Researcher: Which surface of the target, an ABM domain-containing protein from Mycoplasmatota, does this nanobody cover?

The target sequence is MIFAKATLYQVKEEKLKGFVDYMFILTKKTRMLSNNLSFEYGFNGKDIILFERWTSLQEYENHIKTQEYSKELSTLKKMSRGVVVLYSMDTLS

The starting nanobody is QVQLVESGGGLVQVGGSLRLSCVVSGSFSSVSIMGWYRQAPGKRREMVADITSGGITDYAGSVKGRFTISRDNAKKTSYLQMNNVKPEDTGVYYCRLLFRGVYWGQGTQVTVSS

Predicted starting complex, target first:
């Protein structure tokens, strides 16, 4: 089952420029992974929503456990006032 | 509203150079992604280059090393420097802005002749 996740990043106003720069790089790197089906982000007012699709939940979990990705998640979180998971689910179709 | 105006298109010989400009008018945040896309007749519009307001760039493989995107945030302008042009670079070049949506210019024709 394809795993789908959406995350709202409530980005600190003064960090938004750097956040977008960082997310631009992260998107390019992540889309190169064979187990990533999509990795897209967009503006929602002042905030950023990230949409991800992975070949399975297990592949997603394997990815997020890496030291490199843990550092990337920490960086995004530090630039944010809050981080909200909008959905996290296996897809039936 | 936001409007994009391209300039600098025209005829250029194989191996030559051309510089495209795109001026953005209207109200928009400096935090944005500007880009250049192109479309040859009968083909889909394709990404050529993107640049963030922080200066981070990405290029299509077919233009990497030959084209350079840059931007002047104060002038709300992006530039595409096209060097060592090839026949396959022929097409309509569109300026694009990502800022709370997607905005496109009307396009400027680039024709590479031998």
């Amino acid at each position: 089952m394809i795993f789908a996740k959406a995350t709202l990043y409530q980005v600190k106003e003064e960090k938004l420029k750097g956040f977008v720069d960082y997310m631009f790089i992260l998107t390019k790197k992540t889309r190169m992974l064979s187990n990533n089906l999509s990795f897209e982000y967009g503006f929602n007012g002042k905030d950023i929503i990230l949409f991800e699709r992975w070949t399975s939940l297990q592949e997603y979990e394997n990815h997020i456990k890496t030291q490199e990705y843990s550092k990337e998640l920490s960086t995004l979180k530090k630039m944010s006032r809050g981080v909200v998971v909008l959905y996290s689910m296996d897809t039936l179709s | 509203q936001v409007q994009l105006v391209e300039s600098g298109g025209g005829l250029v010989q194989v191996g030559g150079s051309l510089r495209l400009s795109c001026v953005v008018s209207g109200s928009f945040s400096s935090v944005s992604i500007m880009g250049w896309y192109r479309q040859a007749p009968g083909k889909r519009r394709e990404m050529v280059a993107d640049i963030t307001s922080g200066g981070i760039t990405d290029y299509a493989g077919s233009v990497k090393g030959r084209f350079t995107i840059s931007r002047d945030n104060a002038k709300k302008t992006s530039y595409l420097q096209m060097n060592n042009v090839k026949p396959e670079d022929t097409g309509v070049y569109y300026c694009r802005l990502l800022f709370r949506g997607v905005y496109w210019g009307q396009g400027t024709q680039v024709t590479v002749s031998s």

Modeller: Mainly a helical face, with Val20, Phe24 and Ile25 among the charged Lys17, Asp21 and Lys28, beside strand residues Tyr41 and Phe43. Numbering is sequential along each chain, without an antibody scheme. Every structure and binding effect here is computed, not measured. Each candidate is compared with the baseline, the best design so far.

Researcher: Take leucine in place of the binder's Val31, phenylalanine in place of Met34 and aspartate in place of Arg100. Val31 in CDR1 touches target Leu16, Lys17 and Val20, Met34 has no steady contact, and Arg100 in CDR3 grazes Phe43 and Gly45.

Modeller: This candidate comes out far behind in the prediction, with no reliable pose. Any of the three substitutions could be responsible.

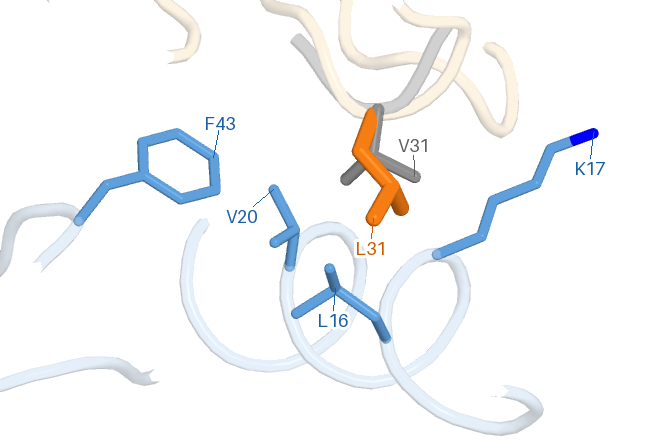
Leucine at binder 31, overlaid on the baseline pose near Leu16, Lys17 and Val20, with old side chains gray, new ones orange and target residues blue. These views use one predicted model apiece and draw its polar contacts as dashes; only those that persist from model to model count as bonds in the text.

Researcher: In CDR2, what about valine in place of Ile56 and tryptophan in place of Asp58? Ile56 rests on target Asp21, Phe24 and Ile25, while Asp58 touches Phe24 and forms a salt bridge with Lys28.

Modeller: The pair comes out ahead in the prediction and becomes the baseline. Val56 keeps the same partners, and Trp58 spreads across Phe24, Ile25, Lys28 and Met32. The binder's Asp50 takes over the salt bridge, and its Thr52 now packs against Asp21. Covering more nonpolar surface while still pairing the lysine plausibly helps, though neither substitution is tested alone.

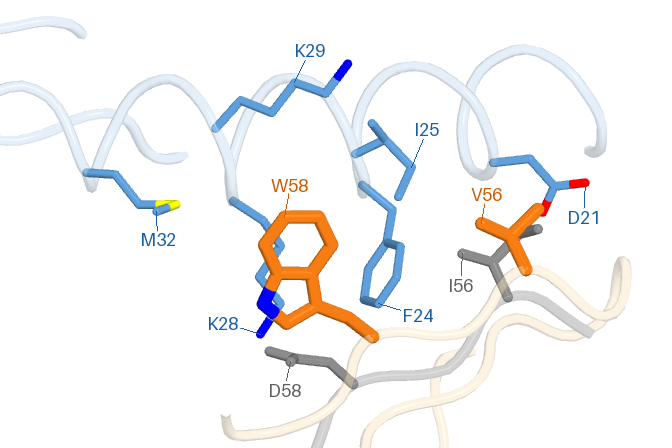
Tryptophan at binder 58 and valine at 56, with Asp21, Phe24, Ile25, Lys28 and Met32.

Researcher: And isoleucine in place of that Trp58, which covers target Phe24, Ile25, Lys28 and Met32?

Modeller: It falls far behind in the prediction, and the model cannot place the binder confidently. Being nonpolar seems insufficient: isoleucine offers neither tryptophan's broad ring nor the original aspartate's charge.

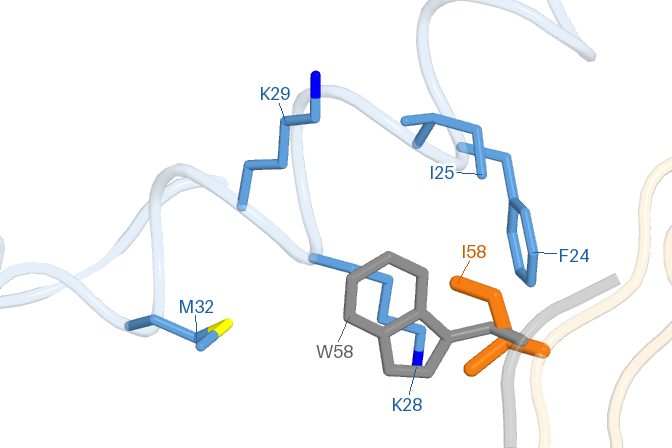
Isoleucine at binder 58, with Phe24, Ile25, Lys28 and Met32.

Researcher: Ser53 in CDR2 just brushes target Lys17. How does threonine in place of Ser53 fare?

Modeller: It comes out ahead in the prediction and joins the baseline. Thr53 packs against Lys17, probably because its extra methyl group meets the hydrocarbon stretch of the lysine.

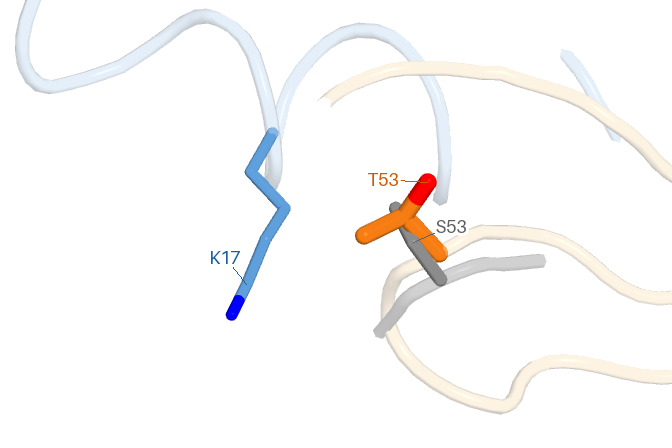
Threonine at binder 53, with Lys17.

Researcher: Consider leucine in place of Thr52 and asparagine in place of Gly54. Thr52 hydrogen-bonds to target Asp21 and also touches Phe24; Gly54 skims Lys17 and Asp21.

Modeller: The prediction puts this far behind, without a dependable pose. Leucine has no hydroxyl for Asp21, and asparagine may crowd the loop, but their effects cannot be separated.

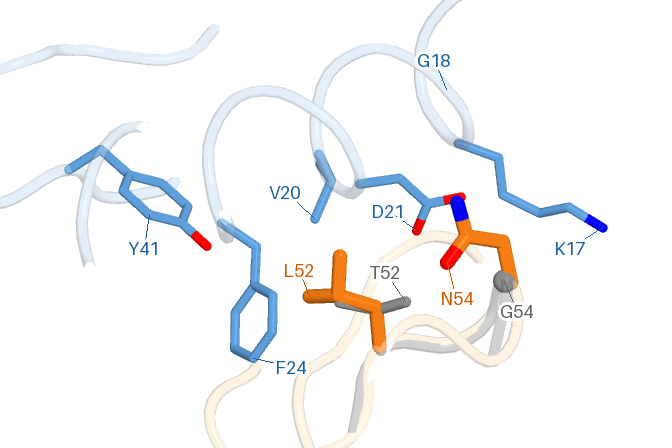
Leucine at binder 52 and asparagine at 54, overlaid on the baseline pose near Lys17, Asp21 and Phe24.

Researcher: What about asparagine in place of Gly54 with threonine in place of Ile33, a CDR1 residue lying against target Val20, Phe24 and Tyr41?

Modeller: They come out far behind in the prediction, and the placement is uncertain. Threonine brings a polar group to a greasy patch, although Asn54 is again a suspect.

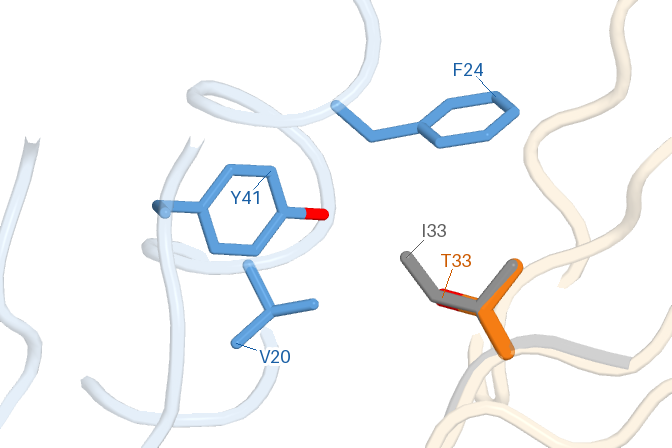
Threonine at binder 33, overlaid on the baseline pose near Val20, Phe24 and Tyr41.

Researcher: Suppose isoleucine goes in place of Thr52, the hydrogen-bond partner of target Asp21, and glycine in place of Arg100, which grazes Phe43.

Modeller: That lands far behind in the prediction, with no settled pose. Isoleucine branches like threonine but lacks the hydroxyl, while glycine removes a whole side chain. Either could matter.

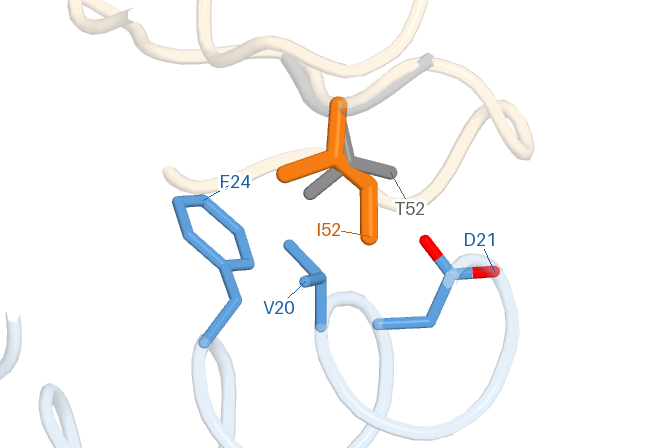
Isoleucine at binder 52, overlaid on the baseline pose near Val20, Asp21 and Phe24.

Researcher: Take glycine in place of Asp50, valine in place of Thr52 and tyrosine in place of Val56. All three old residues touch target Phe24; Asp50 also pairs with Lys28, Thr52 bonds to Asp21, and Val56 meets Asp21 and Ile25.

Modeller: The trio comes out far behind in the prediction, and no trustworthy complex emerges. It removes two polar anchors and adds bulk, any of which might disrupt the fit.

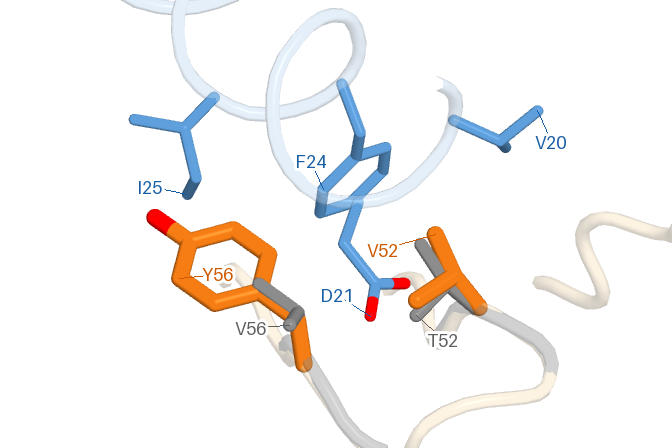
Tyrosine at binder 56 and valine at 52, overlaid on the baseline pose near Asp21, Phe24 and Ile25.

Researcher: Phe99 in CDR3 has no steady target contact. What does glycine in place of Phe99 do?

Modeller: It comes out about level in the prediction, so the baseline keeps phenylalanine. Gly99 only brushes the target's Phe43, and the missing ring apparently contributes little.

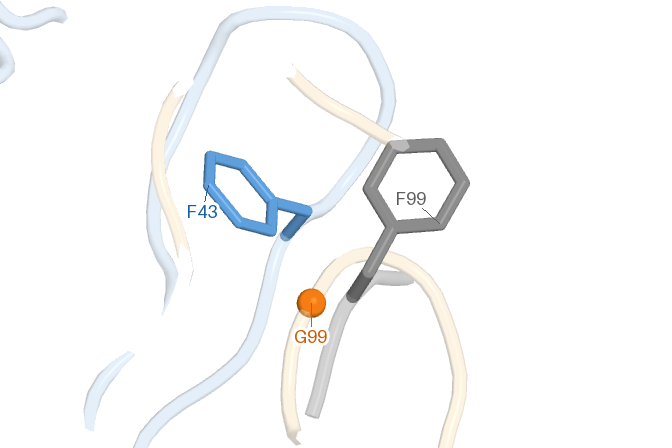
Glycine at binder 99, with Phe43.

Researcher: How about tyrosine in place of both Ile51 and Gly54? Ile51 scarcely reaches target Phe24, and Gly54 skims Lys17 and Asp21.

Modeller: In the prediction this is far behind, with no convincing pose. Position 51 usually points into a nanobody's core, and glycine often enables tight turns, so either ring could distort CDR2.

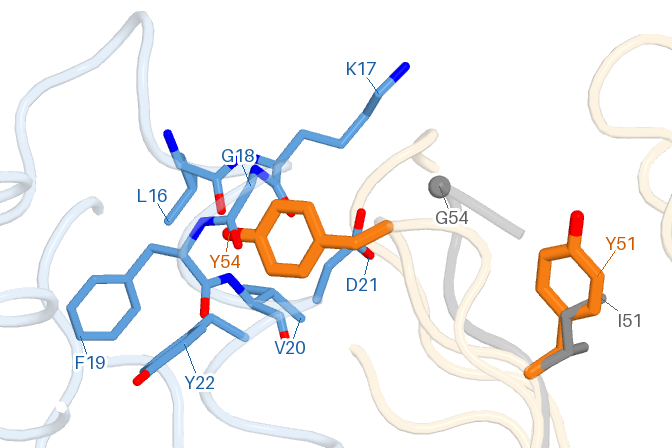
Tyrosines at binder 51 and 54, overlaid on the baseline pose near Lys17, Gly18 and Asp21.

Researcher: And arginine in place of Asp50, with methionine in place of Thr57? Asp50 touches target Phe24 and pairs with Lys28; Thr57 grazes Phe24 and Ile25.

Modeller: The candidate comes out far behind in the prediction and lacks a reliable placement. Arginine would set a positive charge beside Lys28, a plausible cause, though methionine may contribute.

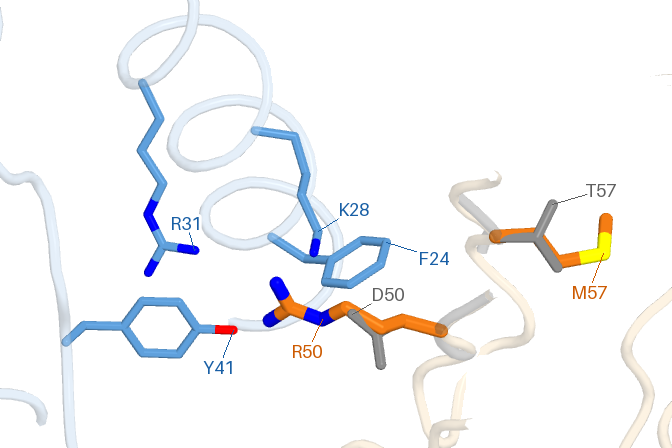
Arginine at binder 50 and methionine at 57, overlaid on the baseline pose near Phe24, Lys28 and Arg31.

Researcher: What about just serine in place of Arg100, with its light touch on target Phe43?

Modeller: It drops far behind in the prediction, leaving the pose uncertain. So faint a contact does not explain that. Perhaps CDR3 needs a longer side chain here, which would also fit the aspartate and glycine candidates.

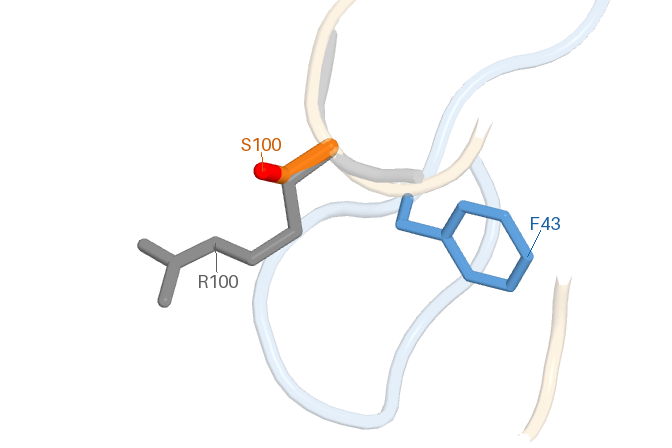
Serine at binder 100, overlaid on the baseline pose near Phe43.

Researcher: Consider arginine in place of Ile51 and valine in place of Gly54, which lightly touch target Phe24 and the Lys17 and Asp21 pair, respectively.

Modeller: These come out far behind in the prediction, without a credible pose. A buried charge or a strained turn could be the reason.

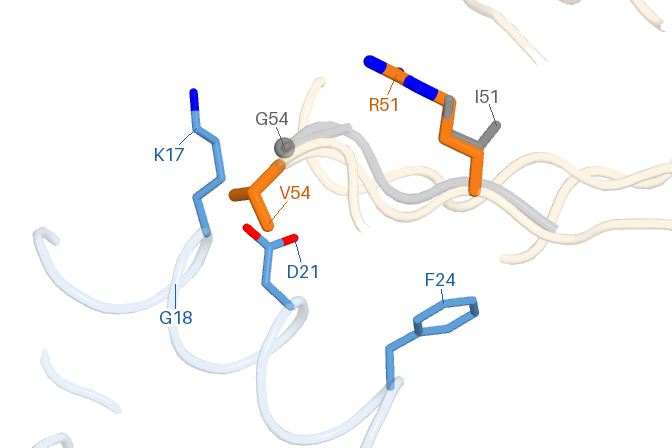
Valine at binder 54 and arginine at 51, overlaid on the baseline pose near Lys17, Asp21 and Phe24.

Researcher: Take threonine in place of Ile33, serine in place of Asp50 and arginine in place of Gly54. Ile33 covers target Val20, Phe24 and Tyr41, Asp50 meets Phe24 and Lys28, and Gly54 skims Lys17 and Asp21.

Modeller: The prediction leaves this far behind, with no clear docking. Reduced nonpolar packing, the missing acid and a crowded turn are all possible causes.

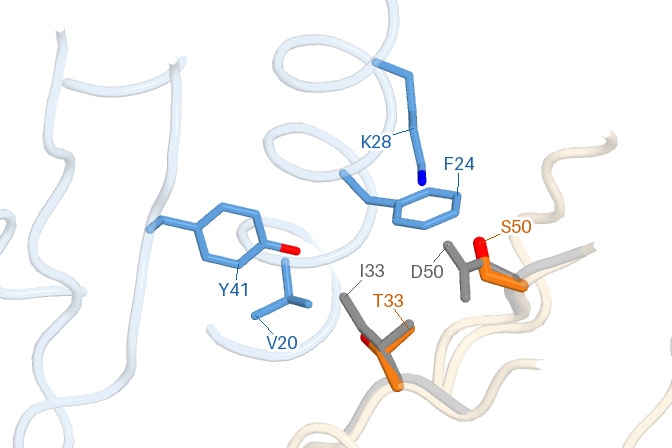
Threonine at binder 33 and serine at 50, overlaid on the baseline pose near Val20, Phe24, Lys28 and Tyr41.

Researcher: What about aspartate in place of Trp58 and glycine in place of Val102? Trp58 spans target Phe24, Ile25, Lys28 and Met32, while Val102 in CDR3 has no steady contact.

Modeller: They come out far behind in the prediction, and the pose is unreliable. Losing the ring probably costs packing, but the starting design docks with Asp58, so Gly102 or the changed surroundings may matter too.

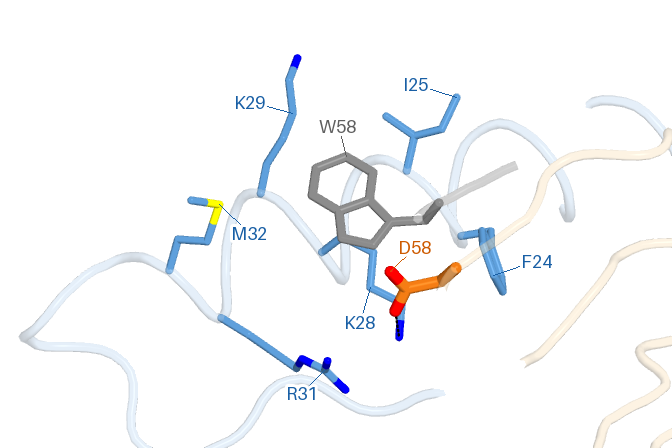
Aspartate at binder 58, with Phe24, Ile25, Lys28 and Met32.

Researcher: Consider glutamate in place of Asp50, lysine in place of Leu98 and glutamine in place of Arg100. Asp50 touches target Phe24 and pairs with Lys28, Leu98 in CDR3 has no steady contact, and Arg100 grazes Phe43.

Modeller: This comes out ahead in the prediction, and all three enter the baseline. Glu50 keeps the packing and salt bridge, Lys98 hydrogen-bonds to the backbone of Tyr41, and Gln100 brushes Phe43 and Gly45. The new bond or the longer acid may help, but the credit cannot be divided.

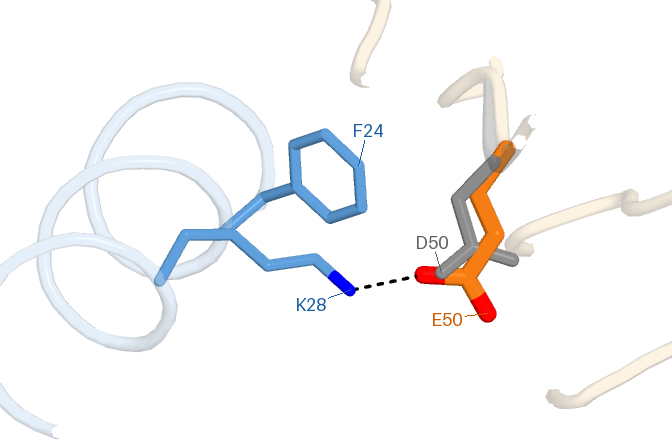
Glutamate at binder 50, with Phe24 and Lys28.

Researcher: How about isoleucine in place of Val31, tryptophan in place of Ile33 and methionine in place of Val56? Val31 touches target Leu16, Lys17 and Val20; Ile33 now touches Val20 and Phe24; Val56 touches Asp21, Phe24 and Ile25.

Modeller: The set comes out far behind in the prediction, though it still docks. Ile31 trades Leu16 for Phe43, Trp33 adds Tyr41, and Met56 keeps the same partners. Elsewhere, Thr53 loses its packing on Lys17 and Lys98 its hydrogen bond, suggesting that the extra bulk shifts the binder.

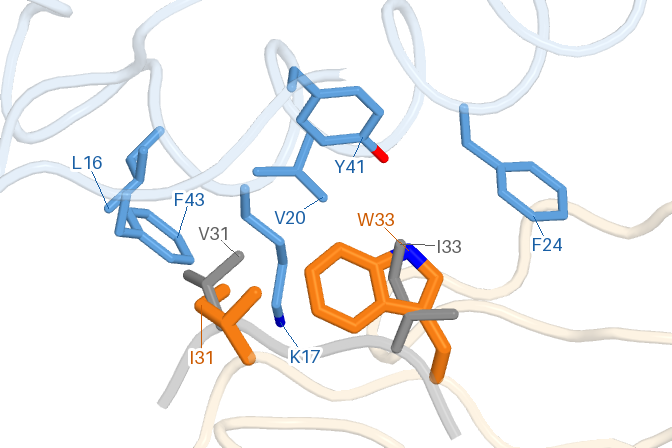
Isoleucine at binder 31 and tryptophan at 33, with Leu16, Val20, Phe24, Tyr41 and Phe43.

Researcher: And threonine in place of Ile33, which rests on target Val20 and Phe24, with lysine in place of Thr53, which rests on Lys17?

Modeller: That finishes far behind in the prediction, with no dependable pose. Lys53 may repel Lys17, and Thr33 may weaken the nonpolar packing.

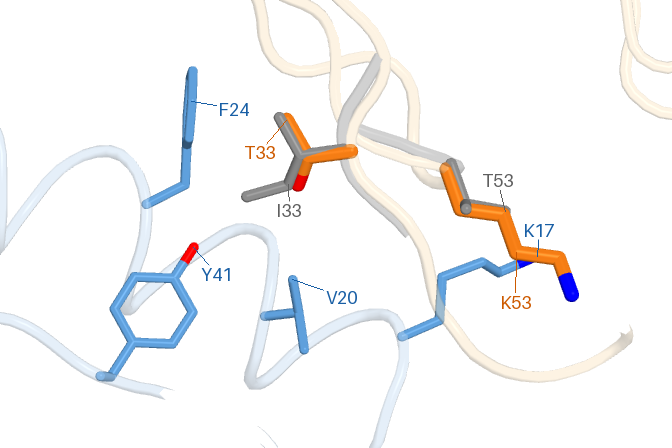
Threonine at binder 33 and lysine at 53, overlaid on the baseline pose near Lys17, Val20 and Phe24.

Researcher: What about glycine in place of Phe99 and tyrosine in place of Gln100? Both old residues now graze target Phe43, and Gln100 also brushes Gly45.

Modeller: The pair comes out ahead in the prediction and is carried forward. Tyr100 packs against Phe43, Gly99 only skims it, and Lys98 loses its bond to Tyr41. Since Gly99 alone makes little difference on an earlier baseline, contact between the aromatic rings is the likelier explanation.

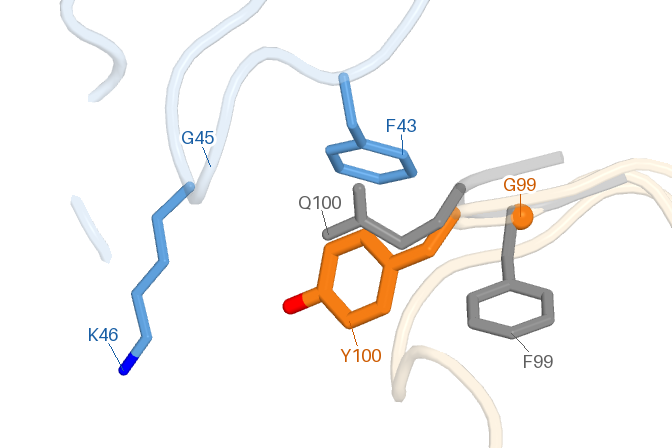
Tyrosine at binder 100 and glycine at 99, with Phe43, Gly45 and Lys46.

Researcher: Which design is best overall?

Modeller: That one, which comes out far ahead of the start in the prediction and has a confidently modelled interface. It carries Glu50, Thr53, Val56, Trp58, Lys98, Gly99 and Tyr100.

Its sequence is QVQLVESGGGLVQVGGSLRLSCVVSGSFSSVSIMGWYRQAPGKRREMVAEITTGGVTWYAGSVKGRFTISRDNAKKTSYLQMNNVKPEDTGVYYCRLKGYGVYWGQGTQVTVSS

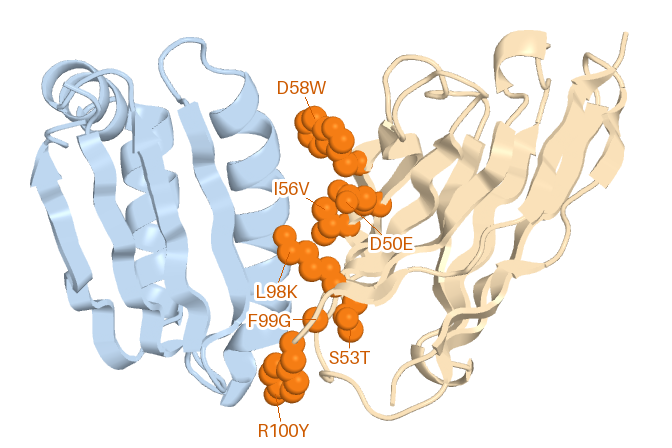
The whole final complex, with the target pale blue, the binder pale orange and side chains that differ from the start as orange spheres.

Researcher: So what does this target want from a binder?

Modeller: The predictions favor nonpolar cover around the target's Val20, Phe24 and Ile25, from moderately sized Val31, Ile33 and Val56 and the broad ring of Trp58. Around that patch, they favor an acid at binder 50 for Lys28, threonine at 52 to hydrogen-bond with Asp21, threonine at 53 against Lys17, and tyrosine at 100 against Phe43.

They disfavor isoleucine at 58 and short side chains at 100. With less certainty, because these substitutions come in groups, they argue against replacing Ile51 or Gly54, losing the hydroxyl at 52, making 33 polar, enlarging 31, 33 and 56 together, or facing the target's lysines with positive charges.